# Designing a minibinder for a Colletotrichum Apple domain protein

The target is an Apple domain-containing protein from the fungus Colletotrichum, and the sequence used here may represent just one domain of it.

Target sequence: MVPVTSAALTSPPSSTVVPTKTVCQDNAPTGKPGPGVNHCGVHGLPVGNYFLARFVENSPGRRVTLEGCFQFCASVMNATDGCKSYRFYPERGLNVPRCDLYGSDVAYALNSINNDHPDVWFDLACGSPSDEQWSHLQGMNRLRDLGLLA

Starting binder, 87 residues: QIDKDRYIIEFNLENAKFFSLSQLKAILFIIEIALNSGESLDQVKKYLQFLKKIKDFIKSKDEDFKKRVEKLEKKAKEMIKKYEKEQ

Modelled complex:
Amino acid sequence: MVPVTSAALTSPPSSTVVPTKTVCQDNAPTGKPGPGVNHCGVHGLPVGNYFLARFVENSPGRRVTLEGCFQFCASVMNATDGCKSYRFYPERGLNVPRCDLYGSDVAYALNSINNDHPDVWFDLACGSPSDEQWSHLQGMNRLRDLGLLA
Amino acid sequence: QIDKDRYIIEFNLENAKFFSLSQLKAILFIIEIALNSGESLDQVKKYLQFLKKIKDFIKSKDEDFKKRVEKLEKKAKEMIKKYEKEQ
Repeated sequence: MVPVTSAALTSPPSSTVVPTKTVCQDNAPTGKPGPGVNHCGVHGLPVGNYFLARFVENSPGRRVTLEGCFQFCASVMNATDGCKSYRFYPERGLNVPRCDLYGSDVAYALNSINNDHPDVWFDLACGSPSDEQWSHLQGMNRLRDLGLLA
Repeated sequence: QIDKDRYIIEFNLENAKFFSLSQLKAILFIIEIALNSGESLDQVKKYLQFLKKIKDFIKSKDEDFKKRVEKLEKKAKEMIKKYEKEQ
């Protein structure tokens, strides 16, 4: 069992308790996501009234990326405490990337974990989705194969 | 000549009434970024409609929030006027 530490990248000024346990796609059960854990690279469709904004570009003329989606949420959280999680997905029918920001943790904004959906979710507390610890996830491989990560 | 898809912000007014003040501030921050980045006329009109309605939600004495909404509302109106004049 690997101890969880709050080393390196985890010193946000937020007063919110940061979950110490992580759930990833590798062994994430289907069904309602549990509160009190970080959900990093799980899949499914949104529920409820937590949607804040949708981004289509990182900058003028450049399609939004998963890393860009993280950076948008982090920027909003740093400025306002208002972004807790995000969803990155291909637009239905067009395979064009979209980034949705949410005002609540994945546990509340994601209806049900279903790894057959292309939409990927990260709690902001997971850190950068470009981190090597996430590179092996099957959903990340699928997005990479579609050209959506780069 | 503004890209209609750039920095699209979708929101539901019903959702906004459930948001905390910090979540509403997050939306204002995102709108400010979008306006400064040169959003399309159609999007600026949607942001203006949202800004007008959000003023009605805030009965609090948070003057900084009210001033920020009014600032963004003014900027959006000026941008709409400018875009329509340039057509």

The site on the target centres on a strand running from L52 to F55, flanked by loop residues N49 to F51 and V56 to P60. It also takes in a helical surface bearing Q71, F72, S75, V76, A79 and T80, and the loop residues D81 and G82. The starting binder lays a long N-terminal loop along the strand region and rests its first helix against target residues including L52, V76 and T80.

All structures and binding outcomes described here are computed predictions, not measurements. Each variant is made from, and compared with, the current lead, meaning the best design up to that point.

1. Is binding to the target diminished in the I8->K variant? No, it is predicted to be enhanced. In the binder's N-terminal loop, I8 rests against target V56. Lysine gives up that contact, and its backbone instead hydrogen bonds to the backbone of target R54. Binder R6 gains a similar bond to target V56, while binder N15 loses its steady contact with target N49. A side chain that is comfortable in water may leave the loop freer to pair its backbone with the target. This variant becomes the current lead.

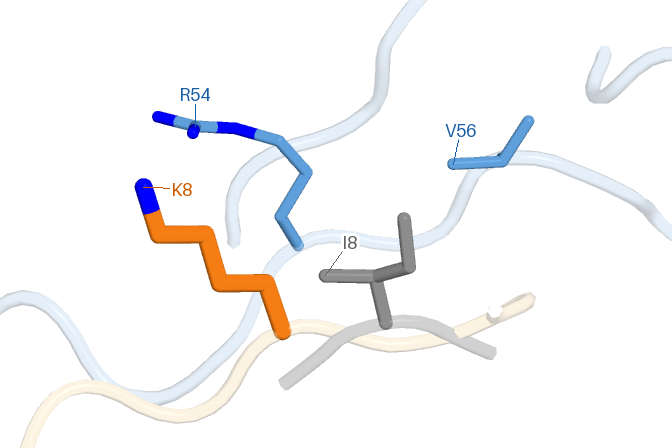
The I8->K replacement with target R54 and V56, showing the old side chain in gray, the new one in orange and target residues in blue. In every panel, a dashed line is a polar contact in that particular model; the text goes by what most predictions agree on, which may be fewer bonds.

2. What effect does I2->M have on the binder's affinity for the target? Predicted affinity decreases. Neither side chain holds a steady target contact at this position near the binder's tip, yet the pose shifts. Binder Y7 and Q23 gain contacts with target F72 and L52, respectively, but binder R6 loses its backbone bond to target V56 and its packing against E57, and binder F19 leaves target Y50. The cost appears to be indirect, and I2 stays.

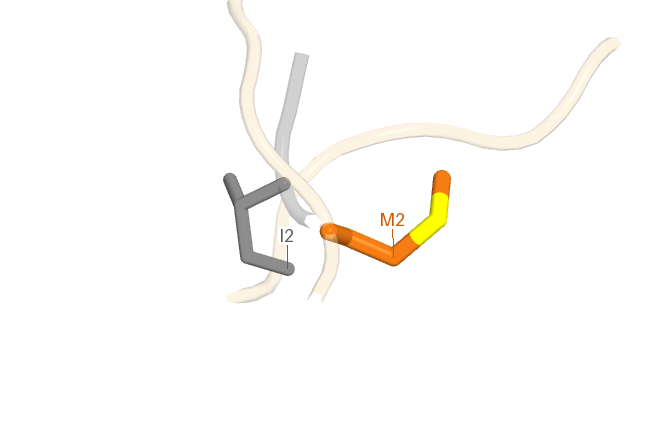
The I2->M replacement, with the old binder overlaid on the new pose and no target residue near enough to draw.

3. Quick check on F19->Y + F29->D: gain, loss, or wash? A large predicted loss. In the current lead, loop residue F19 lies against target Y50, and F29 in the first helix covers target V76, A79 and T80. The variant cannot be placed on the target with confidence. Putting a small, charged aspartate on a mostly nonpolar patch seems more disruptive than adding a hydroxyl to a ring, although the replacements are not separated here. Neither is kept.

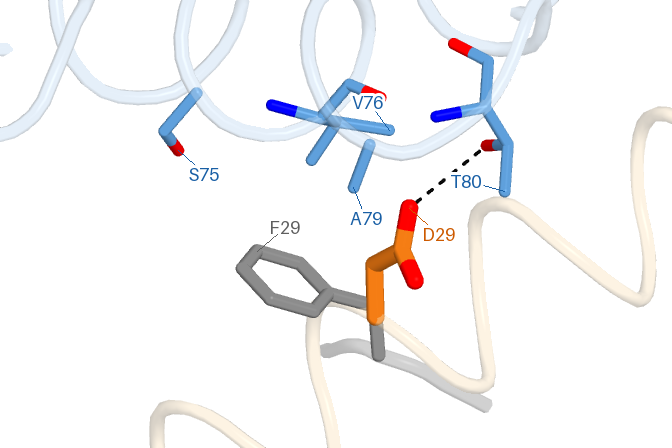
The F29->D replacement with target S75, V76, A79 and T80.

4. Does N12->D weaken binding to the target? Yes, modelled binding is weaker. This binder loop position has no stable target contact as either asparagine or aspartate. Further along the loop, however, binder R6 loses its backbone bond to target V56 and its packing against E57. Since the two side chains are similar in shape, the added negative charge may be what unsettles the loop. The current lead keeps N12.

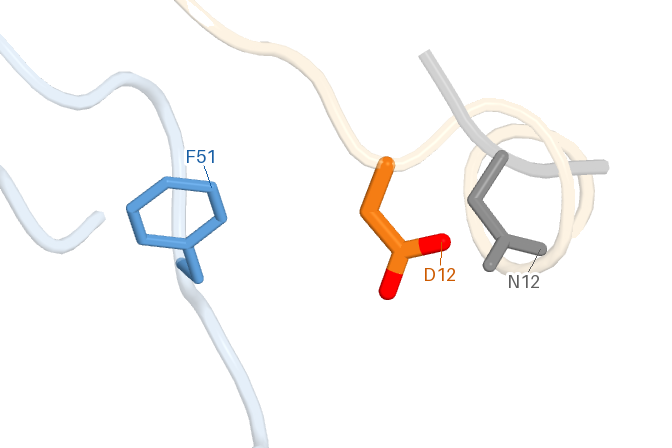
The N12->D replacement near target F51, with the old binder overlaid on the new pose.

5. How does N15->Q + A26->K affect affinity for the target? Computed affinity falls sharply. Binder loop residue N15 only grazes target G48 and N49, whereas A26 in the first helix sits against target G82. No reliable pose emerges for the variant. Alanine facing glycine allows a very close approach, which a long, charged lysine would plausibly obstruct, but a contribution from the glutamine cannot be excluded. Both replacements are dropped.

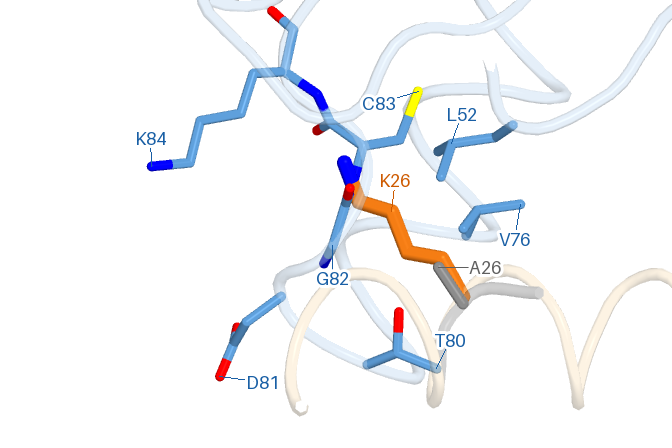
The A26->K replacement among target residues including L52, V76, T80 and G82.

6. Is R6->Y + I9->P a gain, a loss, or a wash? A large predicted gain. Binder R6 has a backbone bond to target V56, a salt bridge with E57 and contact with P60. The tyrosine instead hydrogen bonds to target E57 and lies against S59 and P60. Binder I9 merely brushes target L52 and A53, whereas the proline settles against target F55.

The pose shifts too, bringing binder I2 against target N58 and G68, with a hydrogen bond from its backbone to target Q71. In exchange, binder K8 loses its backbone bond to target R54, and binder E10 and F19 leave target F51 and Y50, respectively. Proline may stiffen the loop while tyrosine supplies a broad surface that can also hydrogen bond, but the gain belongs to the pair. Both join K8 in the current lead.

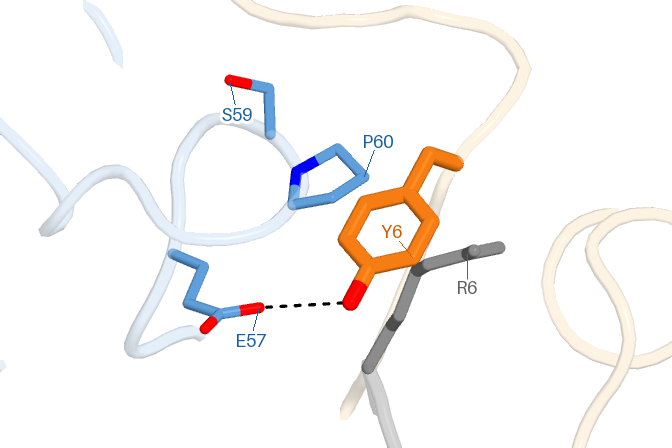
The R6->Y replacement with target E57, S59 and P60, the old binder overlaid on the new pose.

7. Is binding diminished when I2->M is made in this current lead? Yes, it is predicted to be greatly diminished. Binder I2 now nestles among target N58, G68, Q71 and F72, and methionine keeps none of those contacts steadily. As the pose shifts, binder D3 loses its hold on target N58 and S59, and binder Y6 loses its hydrogen bond to target E57. New contacts from binder Y7 and F19 do not compensate. The compact, branched isoleucine may position the tip better than flexible methionine, and it is retained.

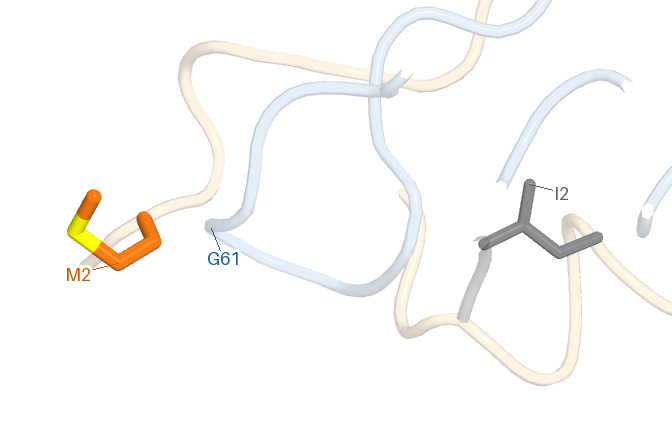
The I2->M replacement near target G61, with the old binder overlaid on the new pose.

8. What happens to affinity with Y6->G + F19->Y? Predicted affinity decreases steeply. Glycine removes the binder side chain that bonds to target E57 and covers S59 and P60, leaving only glancing contact. In a shifted pose, binder Y19 hydrogen bonds to the backbone of target F51 and the first helix gains contacts, but binder I2 loses its interactions with target N58, G68 and Q71. The missing ring at position 6 is a likely cause, though this pair cannot establish that. Neither replacement is carried forward.

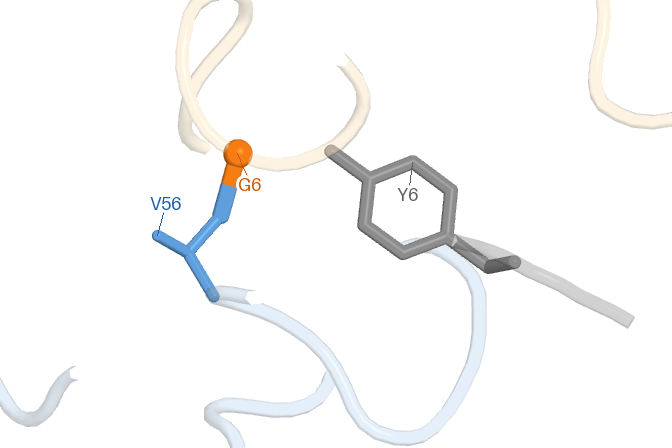
The Y6->G replacement near target V56, with the old binder overlaid on the new pose.

9. Quick check on K8->I: gain, loss, or wash? A large computed loss. In the current lead, K8 only skims target R54, F55 and E57. With isoleucine restored, the binder adopts a different pose in which this residue skims target F51, L52 and A53. Lysine is thus preferred even without its earlier backbone bond, which suggests that it influences how the loop lines up along the target. K8 stays.

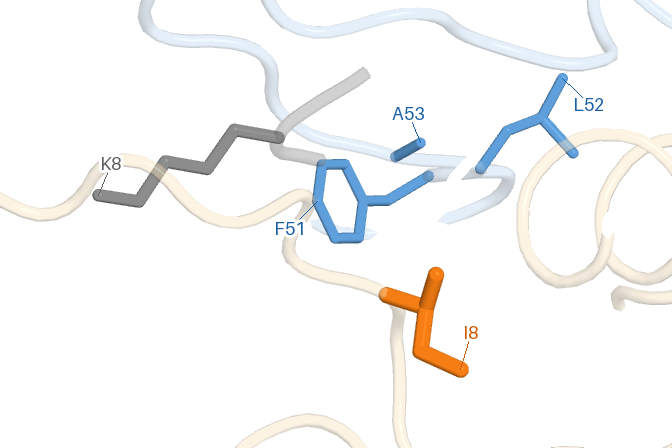
The K8->I replacement with target F51, L52 and A53, the old binder overlaid on the new pose.

10. Is binding to the target reduced in the Q1->Y variant? Yes, predicted binding is much reduced. The binder's first residue lightly touches target N58 and Q71 as glutamine, and N58 and S59 as tyrosine. Elsewhere, binder N15 even gains a hydrogen bond and packing with target N49. These contacts do not explain the decline. The current lead is unchanged.

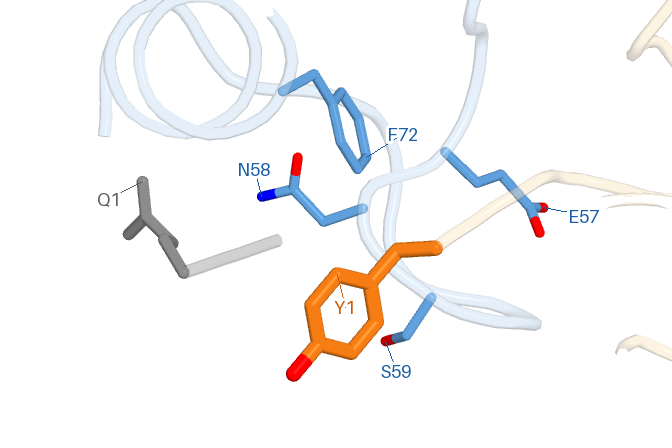
The Q1->Y replacement with target E57, N58, S59 and F72, the old binder overlaid on the new pose.

11. What is the effect of Q1->N + Y7->I on affinity? Modelled affinity drops substantially. Binder position 1 remains at the margin, near target N58. Binder Y7 spans target F55 and F72 and hydrogen bonds to S75, linking the strand to the helical surface. Isoleucine, shorter and lacking a hydroxyl, keeps only the F55 contact. Binder I2 also loses its bond to target Q71, and binder F18 leaves target N49. Losing the tyrosine is a plausible cause, but position 1 is also sensitive, so the blame cannot be assigned. Both replacements are discarded.

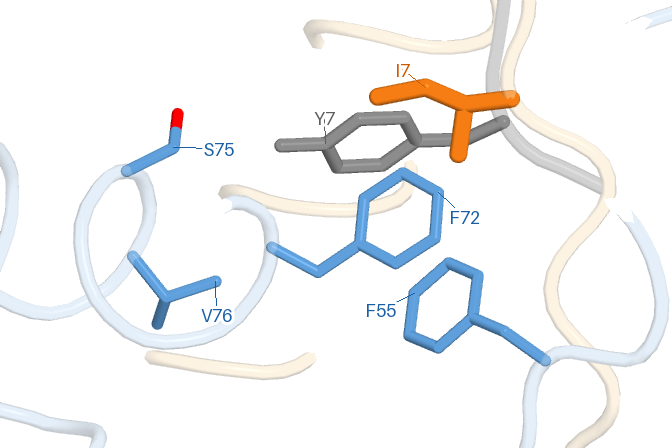
The Y7->I replacement with target F55, F72, S75 and V76.

12. Does S22->E bring a gain, a loss, or a wash? A predicted wash. S22, in the binder's first helix, makes only faint contact with target D81 and G82. Glutamate also reaches toward target K84 but forms no salt bridge with it. The position seems peripheral enough to accept extra length and charge. The current lead keeps serine.

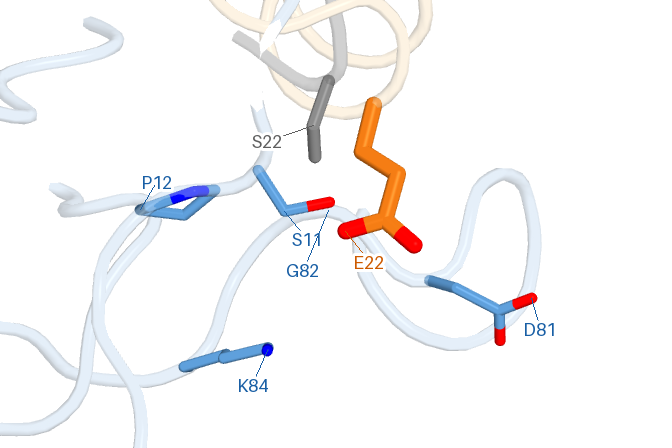
The S22->E replacement with target S11, P12, D81, G82 and K84.

13. Does F18->Q diminish binding? Yes, by a wide margin in the prediction. Binder loop residue F18 leans on target N49. Glutamine instead contacts target T10, with a backbone hydrogen bond there, and the pose shifts. Binder I2 loses its bond to target Q71, while binder E10 and N12 lose their packing against target R54 and F51. A flat ring against target N49 may help keep the whole loop aligned. F18 is retained.

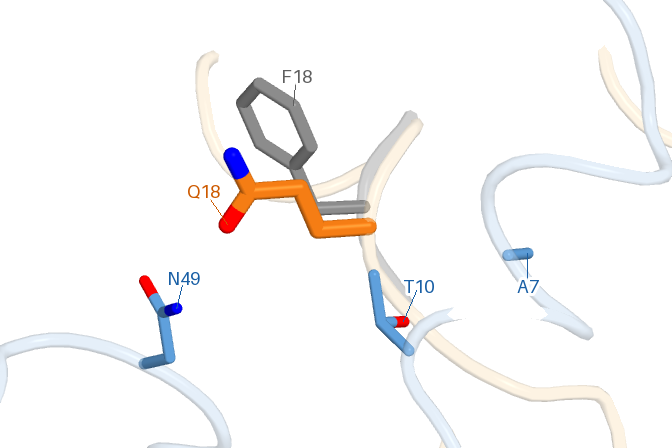
The F18->Q replacement with target A7, T10 and N49, the old binder overlaid on the new pose.

14. How does affinity respond to E10->Y + Q23->I? It is expected to decrease greatly. Binder loop residue E10 lies against target R54, and their backbones hydrogen bond, while Q23 in the binder's first helix contacts target L52. The variant has no dependable placement. Tyrosine removes a negative charge beside an arginine, and isoleucine removes an amide capable of hydrogen bonding, so either or both could be responsible. Neither is adopted.

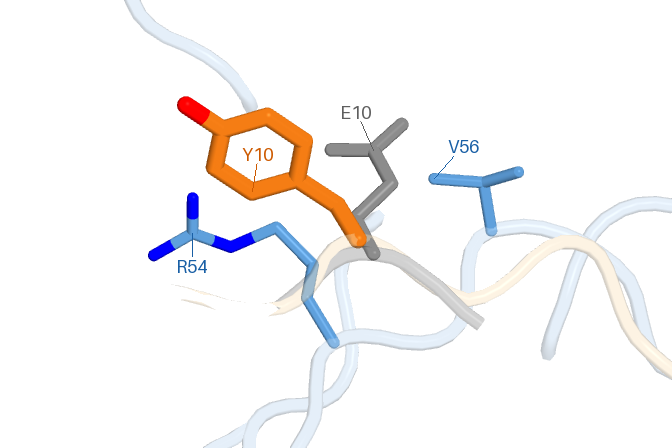
The E10->Y replacement with target R54 and V56.

15. Gain, loss, or wash for F11->L + A26->H? A large predicted loss. Binder loop residue F11 rests on target A53, and binder A26 fits against target L52 and G82. With both replaced, the binding pose becomes uncertain. Histidine, like lysine earlier, may be too bulky for position 26. Both of those replacements come with a second change, however, and here the loss of the F11 ring could also matter. The current lead stands.

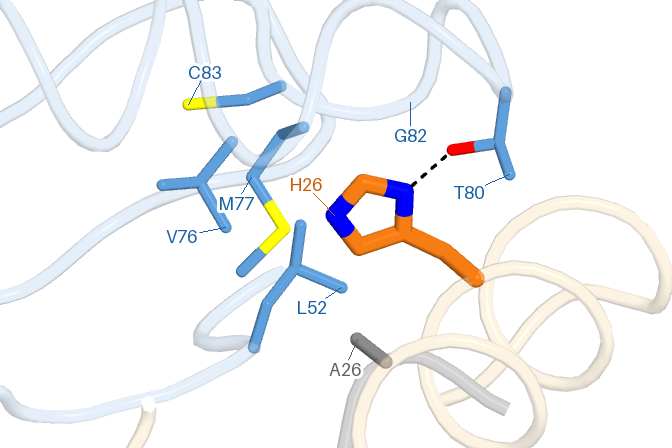
The A26->H replacement among target residues including L52, V76, T80 and G82.

16. Is binding to the target diminished in the Q43->N variant? No, computed binding is enhanced. Position 43 lies in the binder's second helix and has no lasting target contact before or after the change. Asparagine keeps the amide on a side chain one carbon shorter, and the contacts offer no explanation for the improvement. N43 is carried into the current lead.

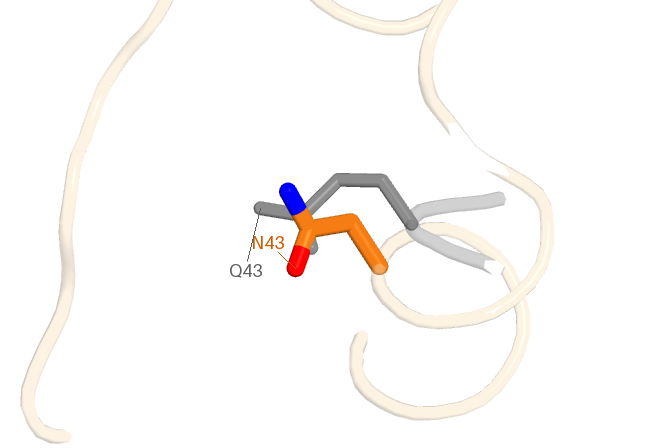
The Q43->N replacement, with no target residue near enough to draw.

17. What effect does Y6->G alone have on affinity? Predicted affinity falls sharply. The binder's hydrogen bond from Y6 to target E57 disappears, along with that residue's contacts with target S59 and P60, and glycine only grazes target N58. Binder D5 moves against target P60, but binder I2 and Y7 lose their hydrogen bonds to target Q71 and S75. This variant isolates the value of Y6 over glycine and suggests that the tyrosine also steadies its neighbours. Y6 stays.

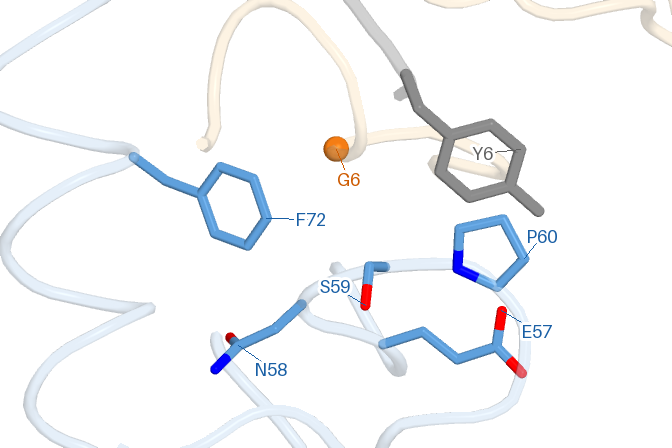
The Y6->G replacement with target E57, N58, S59, P60 and F72.

18. Quick check on S22->T: gain, loss, or wash? A wash, as modelled. Threonine keeps the hydroxyl and adds a methyl group, brushing target T80 as well as D81 and G82. As with glutamate, no firm contact forms, which fits a tolerant position at the rim of the interface. Serine remains in the current lead.

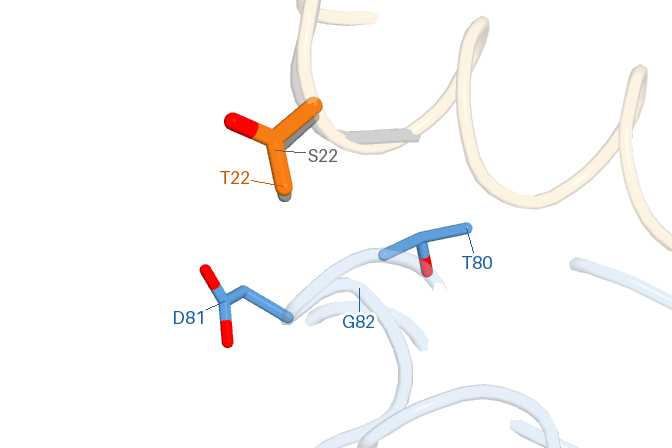
The S22->T replacement with target T80, D81 and G82.

19. Is binding weakened by F18->H? No, predicted binding is about the same. Histidine rests against target N49 just as phenylalanine does. Set beside the glutamine result, this suggests that a flat aromatic ring matters more at this binder position than strong hydrophobicity. The replacement is not carried forward.

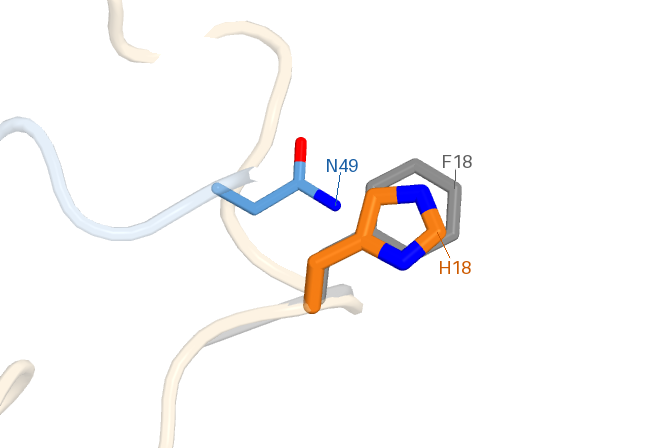
The F18->H replacement with target N49.

The best design overall is variant 16, which carries R6->Y + I8->K + I9->P + Q43->N. Its predicted binding is far better than that of the starting binder, and its interface is modelled with confidence.

Final sequence: QIDKDYYKPEFNLENAKFFSLSQLKAILFIIEIALNSGESLDNVKKYLQFLKKIKDFIKSKDEDFKKRVEKLEKKAKEMIKKYEKEQ

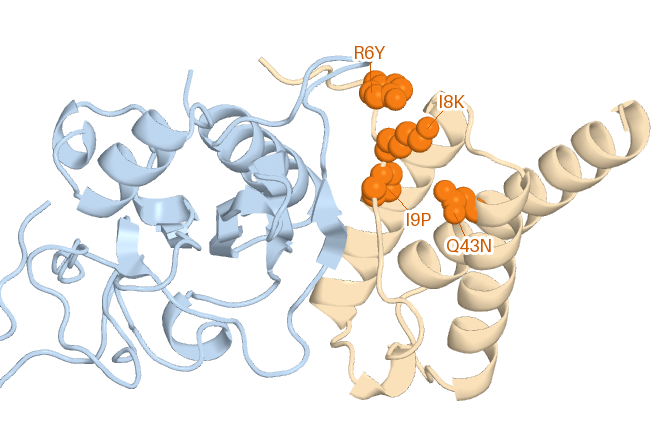
The whole final complex, with the target in pale blue, the binder in pale orange and side chains that differ from the start as orange spheres.

The predictions favor a binder whose N-terminal loop follows the target's strand and adjoining loops closely. At the tip, they favor a branched I2 among target N58, G68, Q71 and F72, with binder D3 pairing its backbone with that of target N58. Tyrosines suit binder positions 6 and 7, where they combine ring packing with hydrogen bonds to target E57 and S75. Lysine is preferred to isoleucine at position 8 despite little direct contact. Binder P9, F11 and N12 meet target F55, A53 and F51, respectively, while the acidic binder E10 holds target R54 through a backbone bond and a salt bridge. At position 18, either phenylalanine or histidine supplies a ring against target N49.

In the binder's first helix, the favored design has a polar Q23 bonding to the backbone of target N49, a small A26 against target L52 and G82, and hydrophobic F29 and I30 around target V76. Support for these choices, as for positions 9 to 11, comes from modelled contacts or paired replacements, so it is less direct. Binder position 22 accepts serine, threonine or glutamate, while Q1 and N43 are favored for reasons the contacts leave open.

The predictions argue against tyrosine at binder position 1, methionine at 2, glycine at 6, isoleucine at 8, aspartate at 12 and glutamine at 18. More tentatively, they discourage removing the ring at 7, adding bulk at 26 or placing a negative charge at 29.